Side-chain swaps in a minibinder against a fasciclin domain

The target is a bacterial fasciclin domain-containing protein.

Target sequence: MLLKKAIFLGLAIGIPAMTLSCSGTQASMYQKKAQANIVETAKKAGQFNTLLTALKEAGLEGTLATKCCFTVFAPTDEAFAKIPKKDLEALLKDKEALKKVLLYHVVEGKVYSKQLKEGDVKTLQGQNAKVTLKGGPKINDANIVKTDIEASNGVIHVIDKVILPPN

Starting binder: SEYMRRLNEMMRMSAEEMVEQFEEKRRFVHEVLRALVPRSEDDRNLMNIAREALRRARRAFDRGESPRKVKTVMNLIIFLFKVLLN

Predicted complex (target, then binder):
């Protein structure tokens, strides 16, 4: 039970003197940079439970937890509740459609709010979303209500409505 | 409402806690399903999705699948109930 943890903590015993002289390697083990990935960051916030469940159902959780780098326009639980019931039914019956909607919320790379420009942004779903800055920042018809939530592998911007790819 | 409070508590449960208390929480889900009065065809359709999700969660639990899988399906049911109760 403690064997796996003790092995990592006791690895210094196997090469203790020489490993200890490798200060740069030991400094990296301080884990001061233990910034949570996108998934863990969203979990800690406590308002993205529906998004996290949808990501698991669509098979996207692992990608967003482990790959670099993404910008996620994350709808809150309240945003998901605004989906018309017919659209919600369609998404829950069709995991391909759910995956497409979720990927429409994801942009490749770390895009901070200062880098958001008026106009089109390419999503991982393949179609563009539209950023509007006049009158407050929006992506399509969703308000961007909080920006620049930092994660180890990306950036989260909070939106108040689920955005749907154009058909 | 008391259902909403209990649903929020269930959403906050860990996957391991959900599996440990699965039969109790399954009975509560059935209680909510019996209490719901659909206002529309859309409500009835969402209720049917919740019923199928409950069958999925029960099968996952019975097969000893991972607690995370059971919790994910239970979280879907919780979300649907919050939509239906609102």
């Amino acid at each position: 039970m403690l064997l796996k943890k003790a092995i990592f903590l006791g690895l210094a015993i196997g090469i203790p003197a020489m490993t200890l002289s490798c200060s740069g390697t030991q400094a990296s083990m301080y884990q001061k940079k233990a910034q949570a990935n996108i998934v863990e960051t969203a979990k800690k916030a406590g308002q993205f439970n529906t998004l996290l469940t949808a990501l698991k159902e669509a098979g996207l959780e692992g990608t967003l937890a482990t790959k670099c780098c993404f910008t996620v326009f994350a709808p809150t639980d309240e945003a998901f509740a605004k989906i018309p019931k017919k659209d919600l039914e369609a998404l829950l019956k069709d995991k391909e459609a759910l995956k497409k909607v979720l990927l429409y919320h994801v942009v490749e790379g770390k895009v901070y709010s200062k880098q958001l420009k008026e106009g089109d942004v390419k999503t991982l779903q393949g179609q563009n979303a539209k950023v509007t800055l006049k009158g407050g920042p929006k992506i399509n018809d969703a308000n961007i209500v909080k920006t620049d939530i930092e994660a180890s592998n990306g950036v989260i911007h909070v939106i108040d409505k689920v955005i749907l790819p154009p058909n | 409402s008391e259902y909403m409070r209990r649903l929020n508590e269930m959403m906050r449960m860990s996957a391991e806690e959900m599996v440990e208390q699965f039969e109790e929480k399954r009975r509560f889900v059935h209680e909510v399903l019996r209490a719901l009065v659909p206002r529309s065809e859309d409500d009835r359709n969402l209720m049917n999705i919740a019923r199928e999700a409950l069958r999925r969660a029960r099968r996952a639990f019975d097969r000893g699948e991972s607690p995370r899988k059971v919790k994910t399906v239970m979280n879907l049911i919780i979300f649907l109930f919050k939509v239906l109760l609102n």

Every structure here is predicted, and every binding outcome is inferred from those models rather than measured.

Problem. Binder L46, in helix 3, rests against target K85, L88 and E89. Say what L46W does to the interaction.

Solution. It is predicted to loosen it greatly, and the variant has no reliable placement on the target. Tryptophan is probably too bulky for the space leucine fills. The starting design remains the incumbent, the best so far.

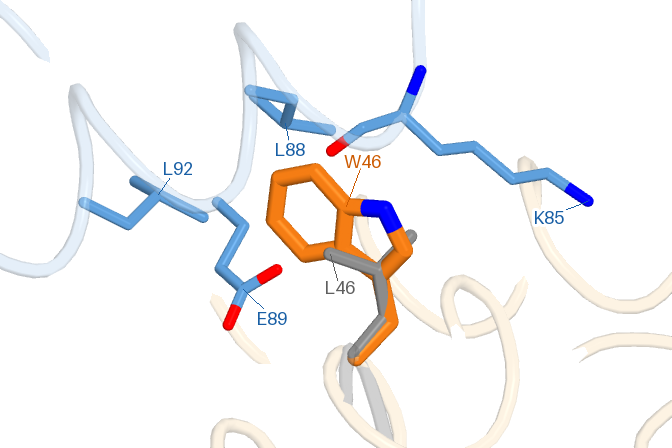
L46W laid onto the earlier pose by target K85, L88, E89 and L92, with the old side chain gray, the new one orange and target residues blue. The close-ups each come from a single predicted structure, whose polar contacts are dashed; some don't hold up in repeat predictions, and the text doesn't count them.

Problem. Binder R56, in helix 3, forms a salt bridge with target E57 and lies near the like-charged K95. What happens to binding with R56E?

Solution. Predicted binding deteriorates, and the modelled pose becomes uncertain. Glutamate might suit target K95, but turning attraction to E57 into repulsion likely costs more. R56 stays.

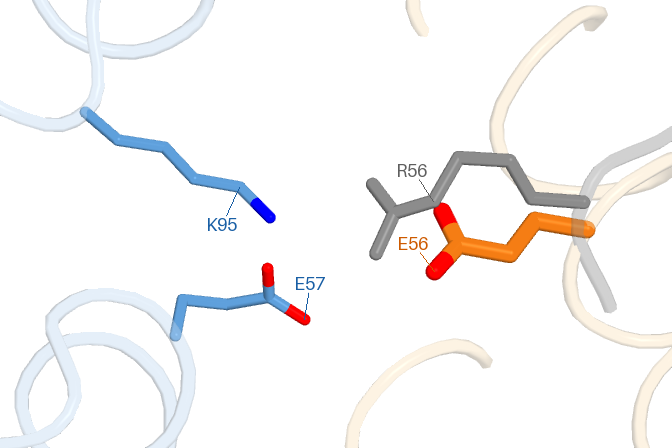
R56E beside target E57 and K95.

Problem. Binder R68, in helix 4, has no consistent contact with the target. Does the R68E variant bind less well than the incumbent?

Solution. No, it is predicted to bind better. E68 only grazes target K56, so the gain may come from placing a negative charge near that lysine instead of a positive one. R68E is carried forward.

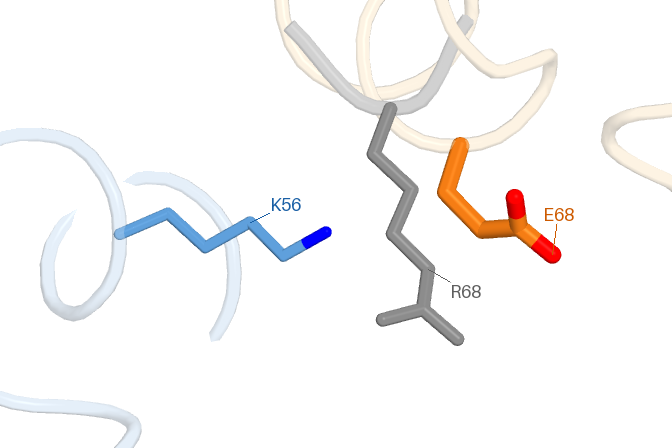
R68E beside target K56.

Problem. Binder L80, in helix 4, lightly brushes target L88 and L92. Say what L80D does to the interaction.

Solution. It loosens the modelled interaction sharply, leaving no trustworthy pose. Although the old contact is light, a charge beside these leucines is probably costly, and aspartate also suits helices poorly. L80 stays.

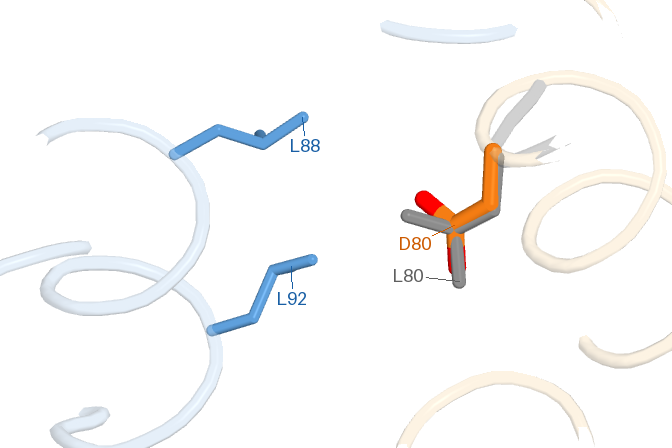
L80D laid onto the earlier pose, with target L88 and L92.

Problem. Binder V83, in helix 4, sits against target K85 and L88. What happens to binding when the binder carries V83Y?

Solution. Binding is expected to deteriorate badly, and no dependable bound arrangement emerges. A large ring may not fit where the compact valine meets the target. V83 stays.

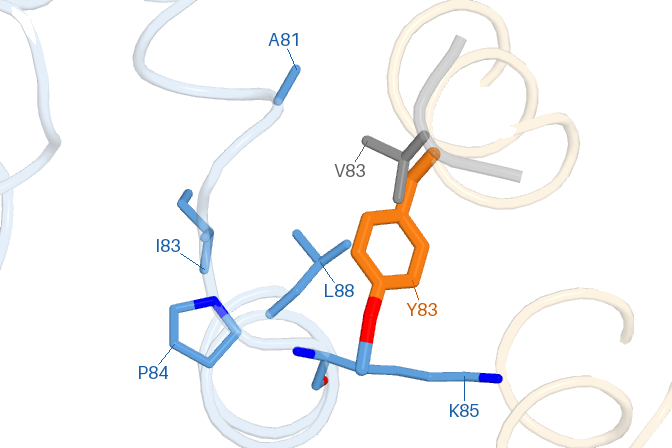
V83Y among target A81, I83, P84, K85 and L88.

Problem. Binder L76, in helix 4, leans on target L92. Does the L76E variant bind less well than the incumbent?

Solution. Yes, far less well in the prediction, with its position on the target unresolved. Glutamate likely gives up a hydrophobic contact while bringing negative charge near target E57. L76 stays.

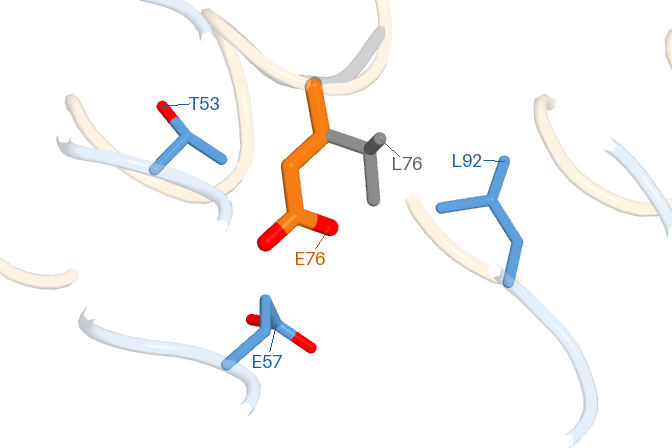
L76E laid onto the earlier pose, with target T53, E57 and L92.

Problem. Binder F79, in helix 4, nestles among target T50, F80, A81 and L88. Say what F79W does to the interaction.

Solution. It tightens the predicted interaction greatly. W79 keeps target T50, F80 and L88, leaves A81, reaches I83 and L92, and hydrogen-bonds to the F80 backbone. The larger ring probably fills this mostly hydrophobic pocket better, and its NH supplies a donor that phenylalanine lacks.

Neighbours adjust too. Binder N75 gains a hydrogen bond to target T53, and binder L76 shifts from target L92 to T53 and E57. Binder T72 and V83 lose target K56 and K85, respectively. The incumbent now carries R68E and F79W.

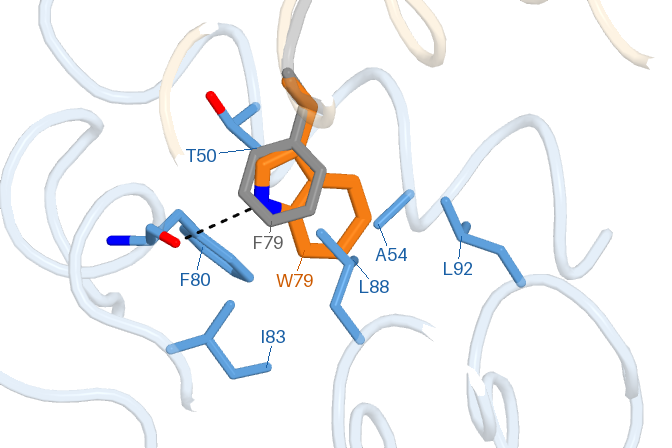
F79W, with the old binder laid onto the new pose, among target T50, A54, F80, I83, L88 and L92.

Problem. Binder I49, in helix 3, touches target E89, L92 and K93. What happens to binding with I49M?

Solution. Predicted binding stays about level. M49 keeps target E89 and L92 but not K93, while binder L46 loses target L88 and binder W79 loses target I83. Methionine seems an adequate hydrophobic substitute, but the incumbent keeps I49.

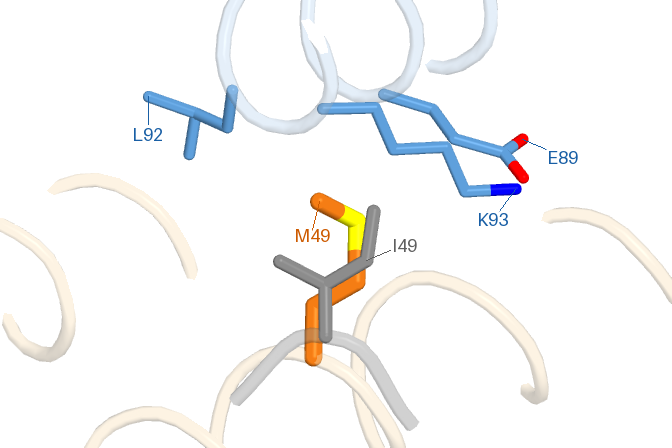
I49M beside target E89, L92 and K93.

Problem. Binder N45, in helix 3, lies against target E89. Does the N45V variant bind less well than the incumbent?

Solution. No, it is predicted to bind about as well. V45 still meets target E89, and binder D42 gains a salt bridge to target K86 with no evident net benefit. The amide appears dispensable here, though the swap is not adopted.

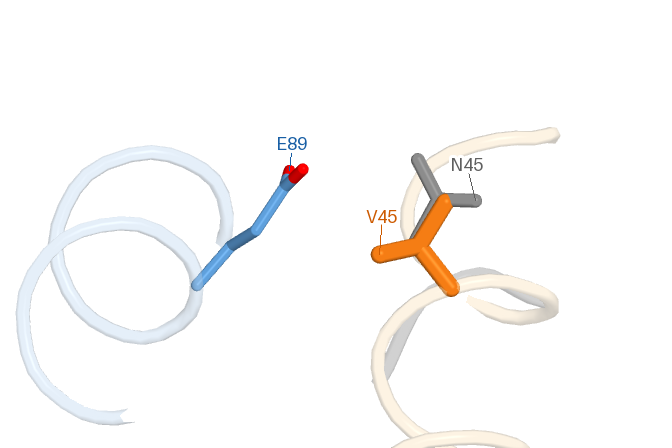
N45V beside target E89.

Problem. Binder L76 now rests on target T53 and E57. Say what L76F does to the interaction.

Solution. It loosens the computed interaction. F76 retains those contacts and adds target L92, but binder R56 loses its salt bridge to target E57 and its proximity to K95. The ring may crowd out a charge pair worth more than the added packing. L76 stays.

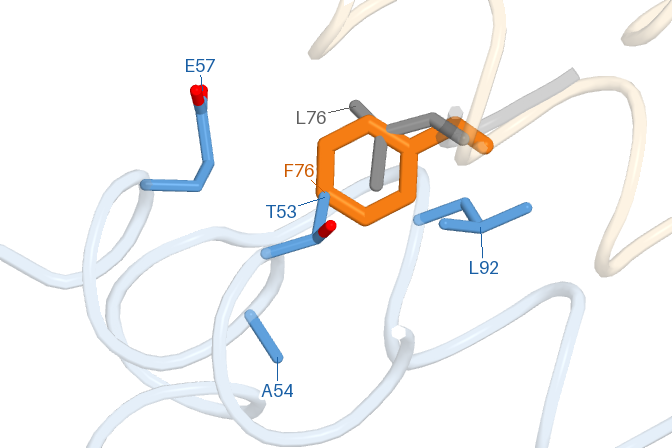
L76F among target T53, A54, E57 and L92.

Problem. With E68 and W79 in the binder, its L46 still contacts target K85, L88 and E89. What happens to binding with L46W in this background?

Solution. Predicted binding again deteriorates severely, with no credible pose. Gains elsewhere apparently cannot offset too much bulk here. L46 stays.

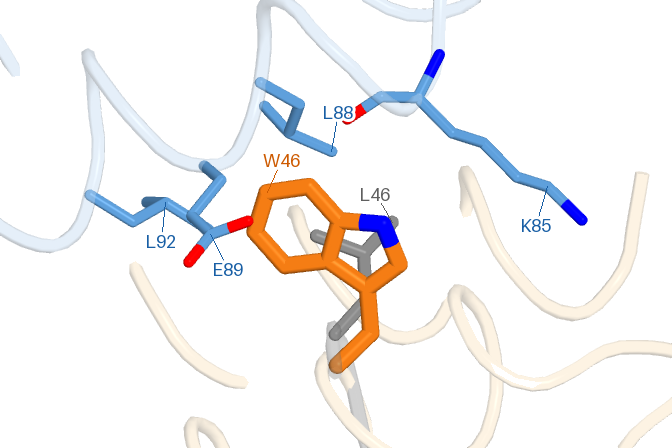
L46W among target K85, L88, E89 and L92.

Problem. Binder F61, in helix 3, makes no lasting target contact. Does the F61Y variant bind less well than the incumbent?

Solution. No, about as well in the model. Y61 has no regular target partner either, which probably explains the tolerance. Binder D42 gains a salt bridge to target K86 and binder W79 loses target I83, shifts with no clear link to the swap. F61 stays.

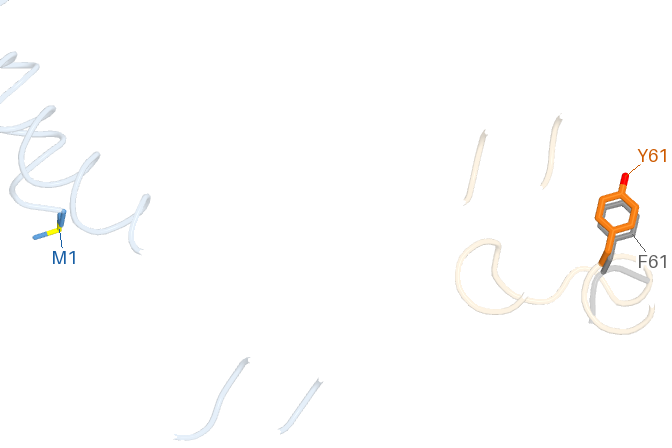
F61Y shown with target M1.

Problem. Binder L76 meets target T53 and E57 in the incumbent. Say what L76Y does to the interaction.

Solution. It is predicted to loosen it greatly. Like phenylalanine, Y76 keeps those contacts and adds target L92, while the bridge from binder R56 to target E57 disappears. Binder I49 also loses target L92 and K93. The hydroxyl may worsen the crowding and be awkward to bury. L76 stays.

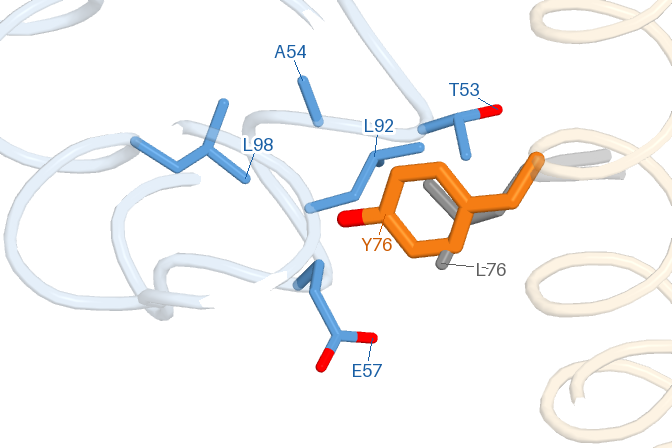
L76Y among target T53, A54, E57, L92 and L98.

Problem. Binder W79 contacts target T50, F80, I83, L88 and L92 and hydrogen-bonds to the F80 backbone. What happens to binding with W79L?

Solution. Computed binding deteriorates steeply. L79 keeps target T50, F80 and L88 but loses I83, L92 and the hydrogen bond. Binder L46 also loses target L88. Leucine is probably too small for the pocket, and its side chain has no donor. W79 stays.

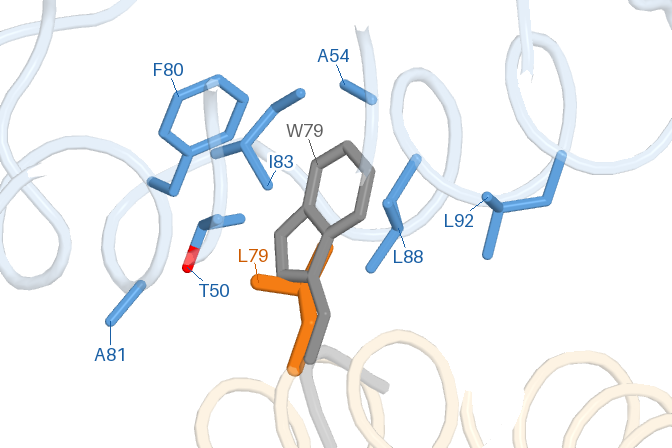
W79L among target T50, A54, F80, A81, I83, L88 and L92.

Problem. Binder W79 occupies that same pocket, bonded to the backbone of target F80. Does the W79M variant bind less well than the incumbent?

Solution. Yes, it is predicted to bind far less well. M79 reaches target T50, L88 and L92 but loses F80, I83 and the hydrogen bond. Binder D43 and V83 gain packing against target K85, which apparently cannot replace a broad ring and its donor. W79 stays.

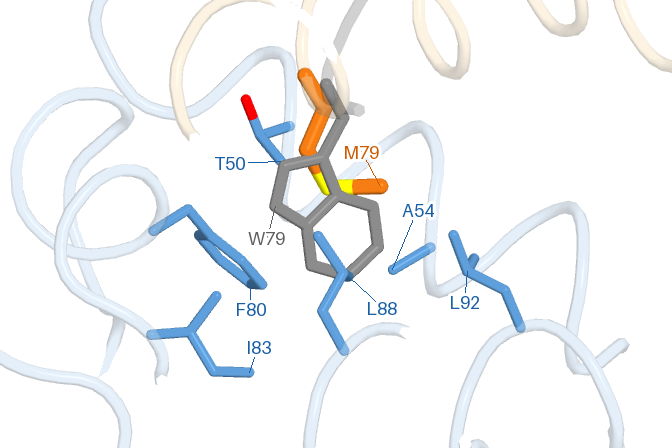
W79M among target T50, A54, F80, I83, L88 and L92.

The best design in this series carries R68E and F79W. It is predicted to bind far better than the start, with a confidently modelled interface.

Final binder: SEYMRRLNEMMRMSAEEMVEQFEEKRRFVHEVLRALVPRSEDDRNLMNIAREALRRARRAFDRGESPEKVKTVMNLIIWLFKVLLN

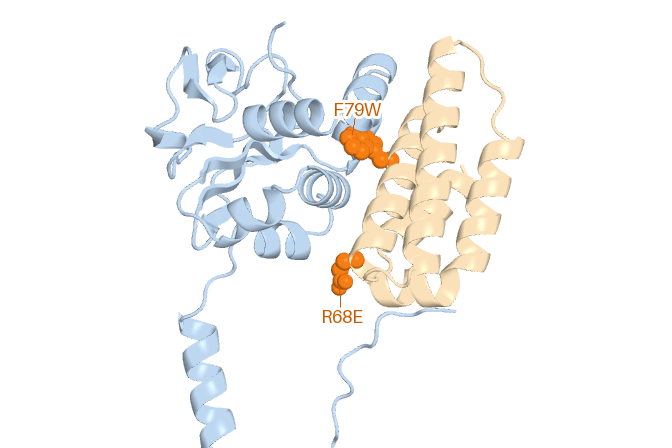
The whole final complex, target pale blue and binder pale orange, with the side chains changed by R68E and F79W as orange spheres.

The predictions favor a binder whose helices 3 and 4 cover the hydrophobic patch around target F80, L88 and L92. Binder position 79 does best with tryptophan, which combines broad packing with a backbone hydrogen bond. Around it, the models prefer the binder's modest aliphatic residues L46, L76, L80 and V83.

At the edges, the favored design pairs binder R56 with target E57, binder D43 with target K85 and binder N75 with target T53, and it places binder E68 near target K56. Binder positions 45, 49 and 61 tolerate the swaps tried. The predictions argue against aromatic bulk at binder positions 46, 76 and 83, acidic residues at 56, 76 and 80, and smaller side chains at 79.